# Design review: an antibody Fv against Drosophila translation machinery-associated protein 16 homolog

Target sequence: MTNLRKELEKCKHPNSRKTKALGKKARRQNNKHKVRLGHAIKSNITGEKLSWFLGQIDEGRTEPLRPQELEDLIELYFTRFDEELEQINLKQSIGKHRANQHAARKDVITMTLEKERNEFRTGGLELMNLCDPLKLKMLRDWDGSALSVQHLKLDLVSYNMLQRLKEQSKKKETSEQMET

Starting Fv: VH: EVQLVETGGGVVQPGRSLRLSCAASGFTFSSYGMHWVRQAPGKGLEWYAVIAYDGSNKIYARSVKGRFTISRDNSKNTLYLQMNSLRAEDTAVYYCAKQLPTKGMDVWGQGTTVTVSS VL: DVVMTQSPLSLSVTLGQPASISCRSSQSLVEKDGNTSLNWFQQRPGQSPRRLLYEVSNRDSGVPDRFSGSGSGTDFTLKISRVEADDVGVYYCMQGTRYPYTFGQGTKLEIK

Modelled complex:
């Protein structure tokens, strides 16, 4: 494990000051390391995201999520910065000369959430489709390591995909009821 | 020179009210958050409350919510603490302090003593 | 609320000898921008508190260089390299990372 890989495990948020500093370090390395830095940062971010979703599911649950449950969980994920934003807003309100305190961090949070919401509404968030029982089992078997996240086969989970899955469930229910 | 001077302390009976004042000079009072901190006899410091530079926001420690109100008058460069329904455990020296958002409470007053006894 | 715990609560030191005071927080005081709002105050007998250090290790104006601060995350230390008679008093750590602000219990420094 290289020093650069260890430093990247500390970088948990895109566009953070530490991530930008590590990007500067990577430019002092040759071009072949530039791709590895980008993949390592992405693996850490993906690993944190998957760990968050895993932590929201009861340990004893083996059944896949219903499409509405996964949608609700994704909307909950978008609120993960609320406590931090509350503290930033409080600090900014106290002193006149400090109205821009943590402004860069607040902007990073805003841009991150805007990007994620747009991804969800268009081509999809890079997640595991927890409506699939194999994907749920794969996530539970994952050791939580950012290094092993590359071996997980991720899906693009979109709002439209979840709506289609809801419609498929309704059609199956209707067909079963009509059999009698 | 930055100065904070607290007044309004004294001896009062339980159940009564007091209003503490903190007169500020030597800095632009209306640009800074202001705090109240208390210290019971022989005890440590206890942060009590902060008020935003313009009075728009107030944050209280959980232990004091409901009985005490922080306020300010920027035209008079004065911070206030309204203390209602006083109890013996409110006996303390009360300090006001000026806030630097990233550098803590950098200037303190000399304190005013409140004694609540029958 | 962030709990601040000081150790020891009382310290007796011979003049000219070093003193060390520990402060531990119940959660990390490191903000996402890398700043750490950990402050140290000195209260001499009969006086109001005076800020010594801010942001872990930065000395306030007029504070002698025999006072130093160190630490990160949840564990912090105030050191006095050579204790002088004027150092008698109570020392408090305080976190300013999250509202409400909270103090440690205080450490009483005595000469003997």
């Amino acid at each position: 494990m290289t020093n650069l890989r260890k430093e990247l495990e500390k970088c948990k948020h895109p566009n953070s000051r530490k991530t930008k500093a590590l990007g500067k370090k990577a430019r002092r390395q040759n071009n072949k390391h530039k791709v590895r830095l980008g993949h390592a940062i992405k693996s850490n971010i993906t690993g944190e995201k998957l760990s968050w979703f895993l932590g929201q599911i009861d340990e004893g649950r083996t059944e896949p999520l219903r499409p509405q449950e996964l949608e609700d969980l994704i909307e909950l994920y978008f609120t993960r910065f609320d406590e931090e934003l509350e503290q930033i807003n409080l600090k900014q309100s106290i002193g006149k000369h400090r109205a821009n305190q943590h402004a860069a961090r607040k902007d990073v949070i805003t841009m991150t959430l805007e990007k994620e919401r747009n991804e969800f509404r268009t081509g999809g968030l890079e997640l595991m489709n927890l409506c699939d029982p194999l994907k749920l089992k794969m996530l539970r078997d994952w050791d939580g390591s950012a290094l092993s996240v590359q071996h997980l086969k991720l899906d693009l989970v979109s709002y439209n995909m979840l709506q289609r899955l809801k419609e498929q469930s309704k059609k199956k229910e209707t067909s079963e009821q009509m059999e009698t | 020179e930055v100065q904070l001077v607290e007044t309004g302390g004294g001896v009062v009976q339980p159940g009564r009210s007091l209003r503490l004042s903190c007169a500020a000079s030597g800095f632009t009072f209306s640009s800074y958050g202001m705090h109240w901190v208390r210290q019971a006899p022989g005890k440590g410091l206890e942060w009590y409350a902060v008020i935003a530079y313009d009075g728009s926001n107030k944050i209280y420690a959980r232990s004091v919510k409901g009985r005490f109100t922080i306020s300010r008058d920027n035209s008079k460069n004065t911070l206030y603490l309204q203390m209602n329904s006083l109890r013996a455990e409110d006996t303390a020296v009360y300090y006001c302090a000026k806030q630097l958002p990233t550098k803590g409470m950098d200037v303190w007053g000399q304190g005013t003593t409140v004694t609540v006894s029958s | 609320d962030v709990v601040m715990t000081q150790s020891p609560l009382s310290l007796s030191v011979t003049l000219g000898q070093p003193a060390s005071i520990s402060c531990r927080s119940s959660q990390s005081l490191v903000e996402k921008d890398g700043n750490t709002s950990l402050n140290w105050f000195q209260q001499r007998p009969g006086q109001s508190p005076r800020r010594l250090l801010y942001e872990v290790s930065n000395r306030d104006s007029g504070v002698p260089d025999r006072f130093s601060g160190s630490g990160s995350g949840t564990d912090f230390t105030l050191k006095i390299s050579r204790v002088e008679a004027d150092d008698v008093g109570v020392y408090y750590c305080m976190q300013g990372t999250r509202y409400p602000y909270t103090f440690g219990q205080g450490t009483k420094l005595e000469i003997k």

The site on this Drosophila melanogaster protein runs from Glu84 to Arg105 and is mostly helical, with Gly95, Gln101 and His102 in loops. It combines hydrophobic Ile88, Leu90 and Ile94 with basic Lys91, Lys96, Arg98 and Arg105. All structures and outcomes here are predictions, with no measured affinities behind them.

Binder residues carry H: for the heavy chain or L: for the light chain, and target residues have no prefix. Numbering is sequential along each chain.

## The heavy-chain loops around Ile94

The first mutant combines H:Ala52 to Gly in CDR-H2 with L:Asp33 to Ala in CDR-L1, and computed binding is about the same as for the starting design. The methyl group of H:Ala52 rests on Ile94, whereas glycine only grazes Leu90 and Ser93. L:Ala33 gives up the aspartate's hydrogen bond to His102.

The pose shifts: H:Val50 moves from Ile94 to Leu90, H:Ser31 leaves Lys96, and H:Tyr53 gains a backbone hydrogen bond with Ser93. New contacts may offset the lost ones. The starting design remains the current lead.

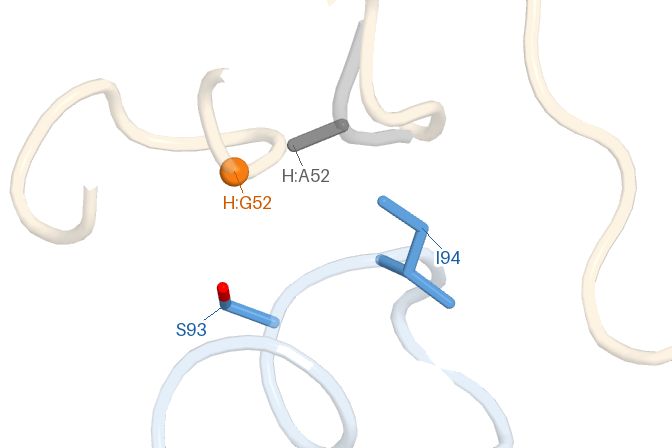
H:Ala52 to Gly beside Ser93 and Ile94, with the old side chain in gray, the new residue in orange and target residues in blue. In every panel, a dashed line is a polar contact in that particular model; a bond that most other predictions lack is treated as absent in the text.

With H:Gly33 to Tyr in CDR-H1 and L:Thr97 to Ala in CDR-L3, computed binding goes down sharply. In the current lead, H:Gly33 bonds backbone to backbone with Ile94, and L:Thr97 makes a backbone hydrogen bond to Lys91. The mutant cannot be placed reliably on the target. A plausible inference is that a tyrosine ring has no room where the two main chains meet, although the edits are not tested separately.

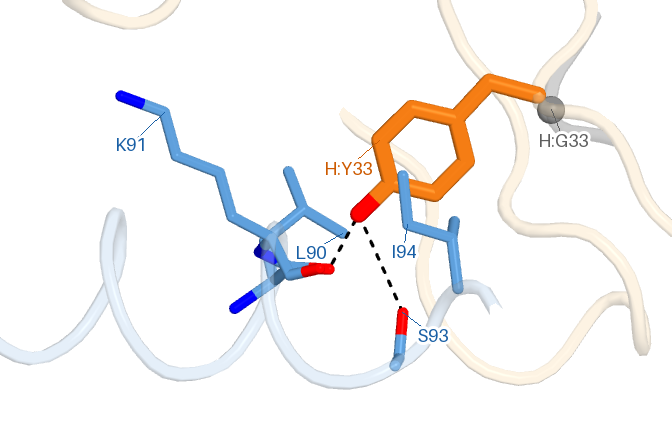
H:Gly33 to Tyr with Leu90, Lys91, Ser93 and Ile94, the old binder laid onto the new pose.

Pairing H:Gly33 to Gln with H:Ala52 to Lys gives a mutant that is far inferior by the score. Two small residues that meet Ile94 become long polar ones, and no dependable pose emerges. Crowding is again a reasonable guess, and lysine also brings positive charge toward a basic site. Either edit could be responsible.

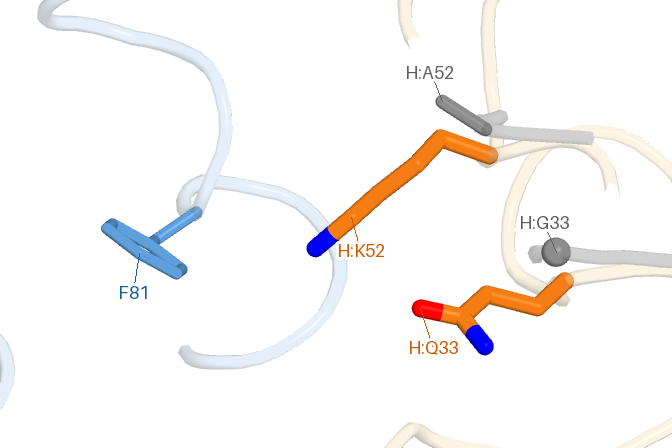
H:Ala52 to Lys and H:Gly33 to Gln with target Phe81, the old binder superimposed on the new pose.

The mutant carrying H:Ala52 to Ser and H:Ile59 to Tyr, both in CDR-H2, is superior by the score. Serine keeps the contact with Ile94 and also reaches Ser93, while tyrosine takes over the isoleucine's place against Leu90. Elsewhere, L:Tyr99 loses its packing with Lys91 and Ile94. A small hydroxyl side chain may suit the polar edge beside Ile94, and a ring may cover Leu90 more fully, but the credit cannot be divided. Both edits enter the current lead.

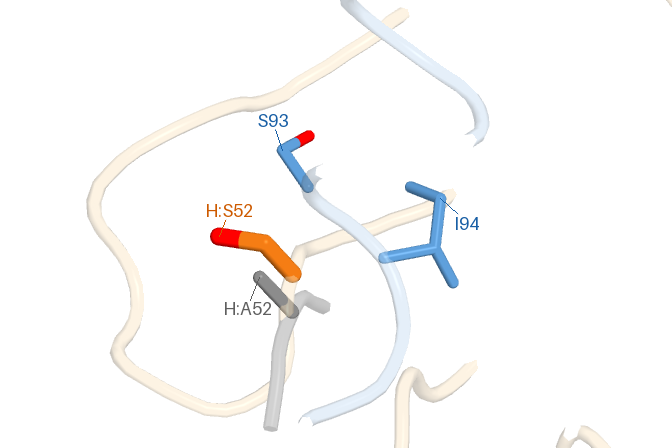
H:Ala52 to Ser next to Ser93 and Ile94.

When H:Ser52 to Leu is combined with H:Gln99 to Glu in CDR-H3, computed binding goes down steeply. Both original residues lie against Ile94, and the mutant has no trustworthy pose from which to read new contacts. Glutamate is about the size of glutamine, so the bulk of leucine is the likelier steric problem, though this mutant alone cannot exclude an effect of charge.

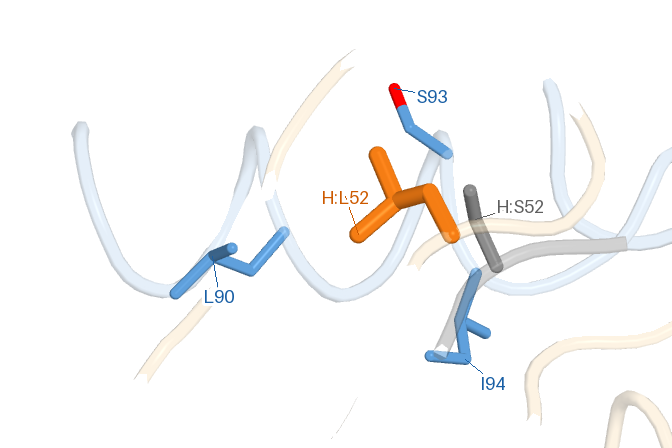
H:Ser52 to Leu with Leu90, Ser93 and Ile94.

## CDR-H3 at Arg98 and the neighboring loops

H:Gln99 to Glu, this time with L:Asp33 to Ser, leaves computed binding essentially unchanged. The glutamate trades contact with Ile94 for packing and a salt bridge with Arg98, and H:Leu100 adds a backbone hydrogen bond to that arginine. L:Ser33 loses the hydrogen bond to His102, so a gain and a loss may cancel. Neither edit is kept, but the tolerance of glutamate here points to H:Leu52 as the trouble in the previous mutant.

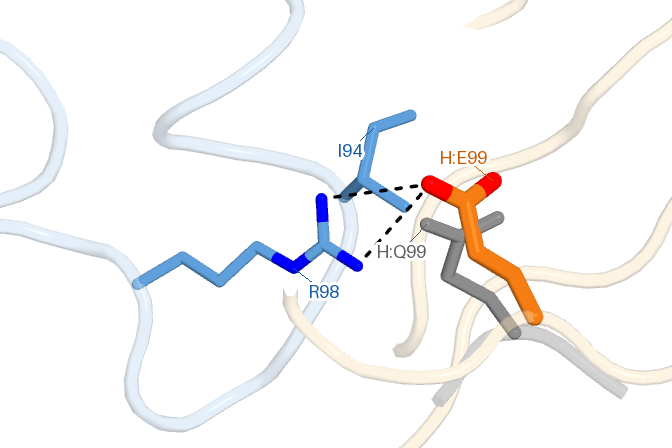
H:Gln99 to Glu with Ile94 and Arg98.

A mutant with H:Tyr53 to Trp in CDR-H2 and H:Pro101 to Trp in CDR-H3 is level with the current lead by the score. H:Trp53 preserves the backbone bond with Ile94 and still lies over Gly95 and Lys96, though it no longer packs against Ile94. H:Trp101 covers His97 and Arg98, where proline only brushes the arginine. H:Thr102 also gains contact with Arg98 and Gln101, while L:Arg98 loses Gln87. The added aromatic surface brings no net predicted benefit, and both edits are dropped.

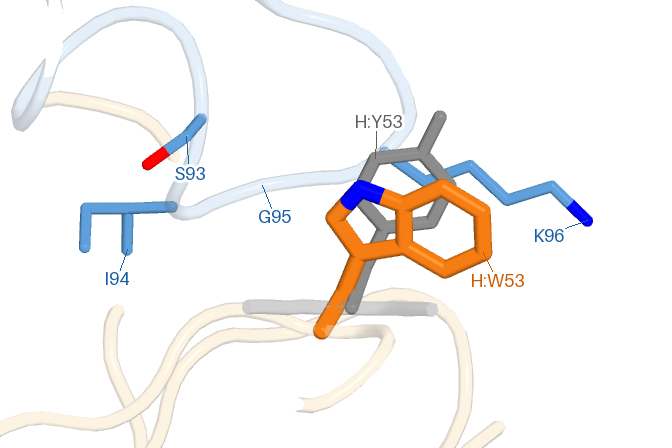
H:Tyr53 to Trp alongside Ser93, Ile94, Gly95 and Lys96.

Next come H:Gln99 to Asp and, in CDR-L1, L:Glu31 to Phe, and computed binding goes up. Aspartate forms a salt bridge with Arg98 while staying against Ile94, a combination glutamate does not achieve, and the backbone bond from H:Leu100 to Arg98 appears again. L:Phe31 gives up a salt bridge with Lys91 and a hydrogen bond to His102, and instead lays its ring against Glu84, Ile88 and His102.

A close approach between the positive charges of L:Lys32 and Arg105 also disappears. Charge pairing, burial of Ile88 and reduced repulsion could all contribute, and neither edit is isolated. Both are carried forward.

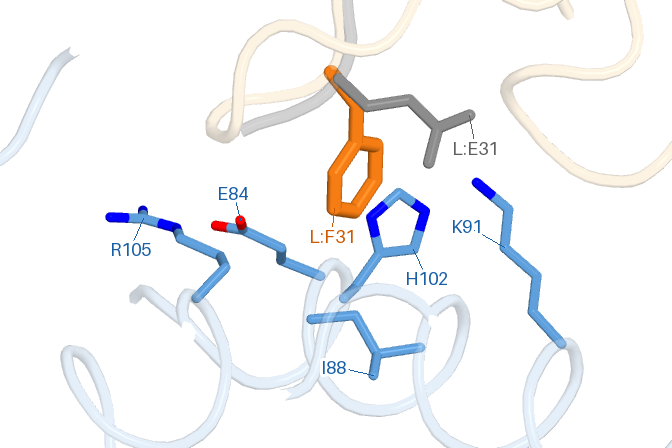
L:Glu31 to Phe among Glu84, Ile88, Lys91, His102 and Arg105, the old binder laid onto the new pose.

## The CDR3 loops near Gln87, Lys91 and Arg98

The single edit L:Arg98 to Ser in CDR-L3 makes no appreciable difference to the score. In the current lead this arginine only skims Gln87, and serine is similarly marginal against Gln87 and Lys91. The side chain appears to contribute little, and the edit is not retained.

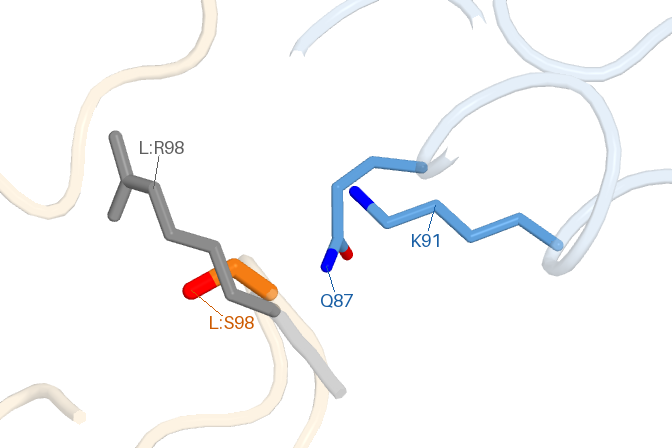
L:Arg98 to Ser near Gln87 and Lys91.

After H:Lys103 to Gln in CDR-H3, computed binding holds steady. The lysine makes only glancing contact with Arg98, and glutamine finds no lasting partner. H:Tyr32 gains a hydrogen bond to His97 and H:Pro101 settles against Arg98, but removing the positive charge has little net effect. The current lead stands.

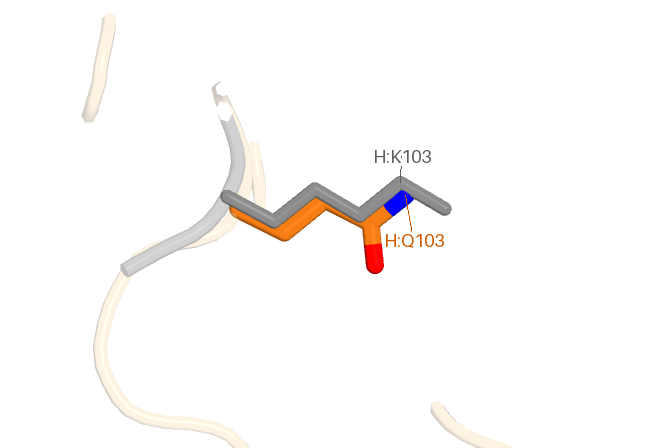
H:Lys103 to Gln, with no target residue close enough to be drawn.

H:Lys103 to Glu, also made alone, is superior by the score. Where lysine hardly reaches the target, glutamate lies against Lys91, forms salt bridges with both Lys91 and Arg98, and hydrogen bonds to Gln101. Around it, H:Pro101 rests on Arg98 and makes a backbone hydrogen bond to Gln101, while L:Tyr101 gains a hydrogen bond to Arg98.

Glutamine has nearly the same shape and gives no gain, so the benefit probably comes from placing a negative charge between two basic residues. The edit joins the current lead.

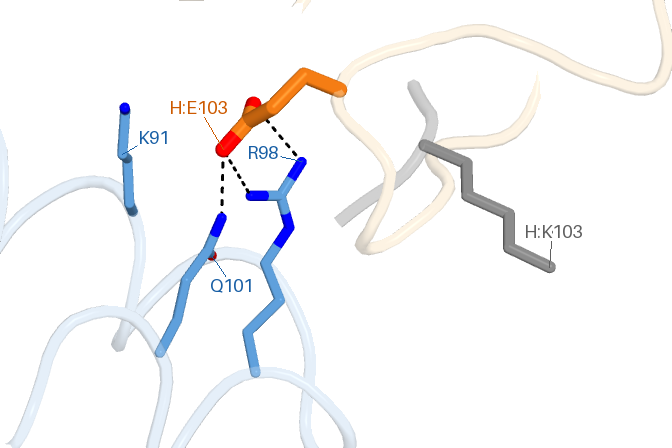
H:Lys103 to Glu with Lys91, Arg98 and Gln101.

## The flanking contacts at His97, Arg105 and Lys96

Changing H:Pro101 to Tyr yields a mutant comparable to the current lead by the score. Tyrosine exchanges the proline's contacts with Arg98 and Gln101 for packing and a backbone hydrogen bond with His97. The bridge from H:Glu103 to Lys91 and the bond from L:Tyr101 to Arg98 are lost. Farther off, L:Asp33 pairs with Arg17 while L:Lys32 nears the like charge of Lys12. The exchange seems roughly even, and proline stays.

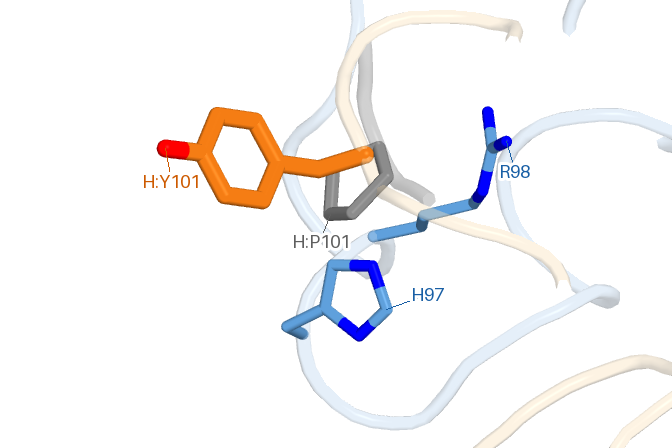
H:Pro101 to Tyr with His97 and Arg98, the old binder superimposed on the new pose.

For H:Pro101 to His together with L:Lys32 to Ala in CDR-L1, computed binding scarcely moves. Histidine sits only loosely by His97 and Arg98, and alanine still touches Arg105 as lysine does. H:Glu103 again loses its bridge to Lys91 and L:Tyr101 its bond to Arg98, while H:Thr102 gains a backbone bond to Arg98. The contacts do not clearly explain why these losses cost so little. Neither edit is adopted.

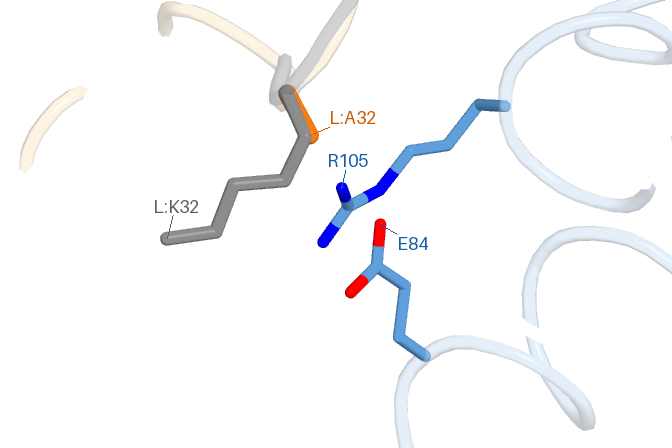
L:Lys32 to Ala with Glu84 and Arg105.

H:Tyr53 to Glu in CDR-H2, paired with L:Tyr99 to Trp in CDR-L3, is inferior by the score. Glutamate keeps the backbone bond with Ile94 and the contact with Gly95, but replaces packing against Lys96 with a hydrogen bond to its backbone. Tryptophan retains the tyrosine's contacts with Gln87, Leu90 and Lys91 and adds Ile94.

Although some contacts form elsewhere, CDR-H1 loses the main-chain bonds from H:Ser31 to Lys96 and from H:Gly33 to Ile94. That disruption may explain the decline, and either edit could cause it. Both are discarded.

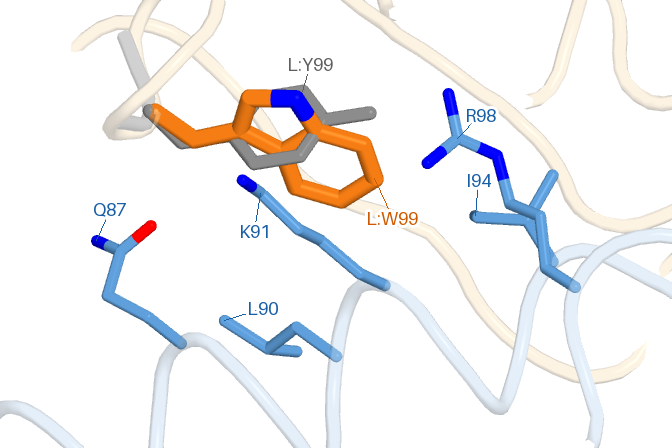
L:Tyr99 to Trp with Gln87, Leu90, Lys91, Ile94 and Arg98.

## The interface as a whole

The best design carries H:Ala52 to Ser, H:Ile59 to Tyr, H:Gln99 to Asp, H:Lys103 to Glu and L:Glu31 to Phe. It is far superior to the start by the score, and its interface is predicted with moderate confidence.

Final Fv: VH: EVQLVETGGGVVQPGRSLRLSCAASGFTFSSYGMHWVRQAPGKGLEWYAVISYDGSNKYYARSVKGRFTISRDNSKNTLYLQMNSLRAEDTAVYYCAKDLPTEGMDVWGQGTTVTVSS VL: DVVMTQSPLSLSVTLGQPASISCRSSQSLVFKDGNTSLNWFQQRPGQSPRRLLYEVSNRDSGVPDRFSGSGSGTDFTLKISRVEADDVGVYYCMQGTRYPYTFGQGTKLEIK

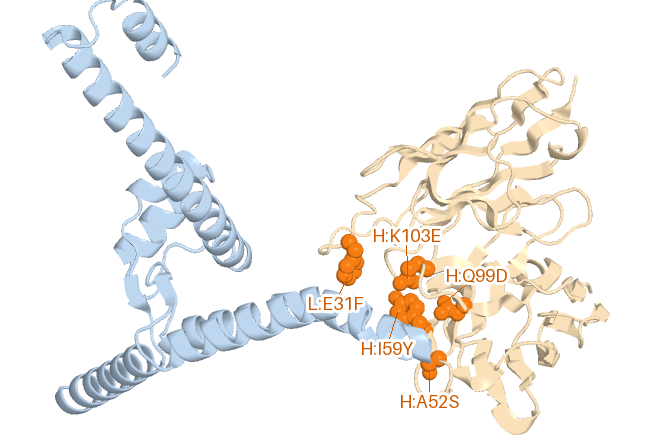
The whole final complex, with the target in pale blue, the binder in pale orange and side chains that differ from the start as orange spheres.

The predictions favor a close fit around Ile94 and Lys96, held by backbone hydrogen bonds from H:Ser31, H:Gly33 and H:Tyr53. That suggests glycine at H:33, a small residue such as serine at H:52, and an aromatic ring at H:53. They also favor acidic CDR-H3 side chains facing Lys91 and Arg98, with the clearest evidence for H:Glu103. Support for H:Asp99, and for the rings of H:Tyr59 on Leu90 and L:Phe31 on Ile88 and His102, comes from paired edits.

H:101, L:32, L:33 and L:98 tolerate the substitutions tried, with no evident gain. The main thing to avoid is bulk at H:33 or H:52: in every mutant with a large side chain at either position, computed binding goes far down.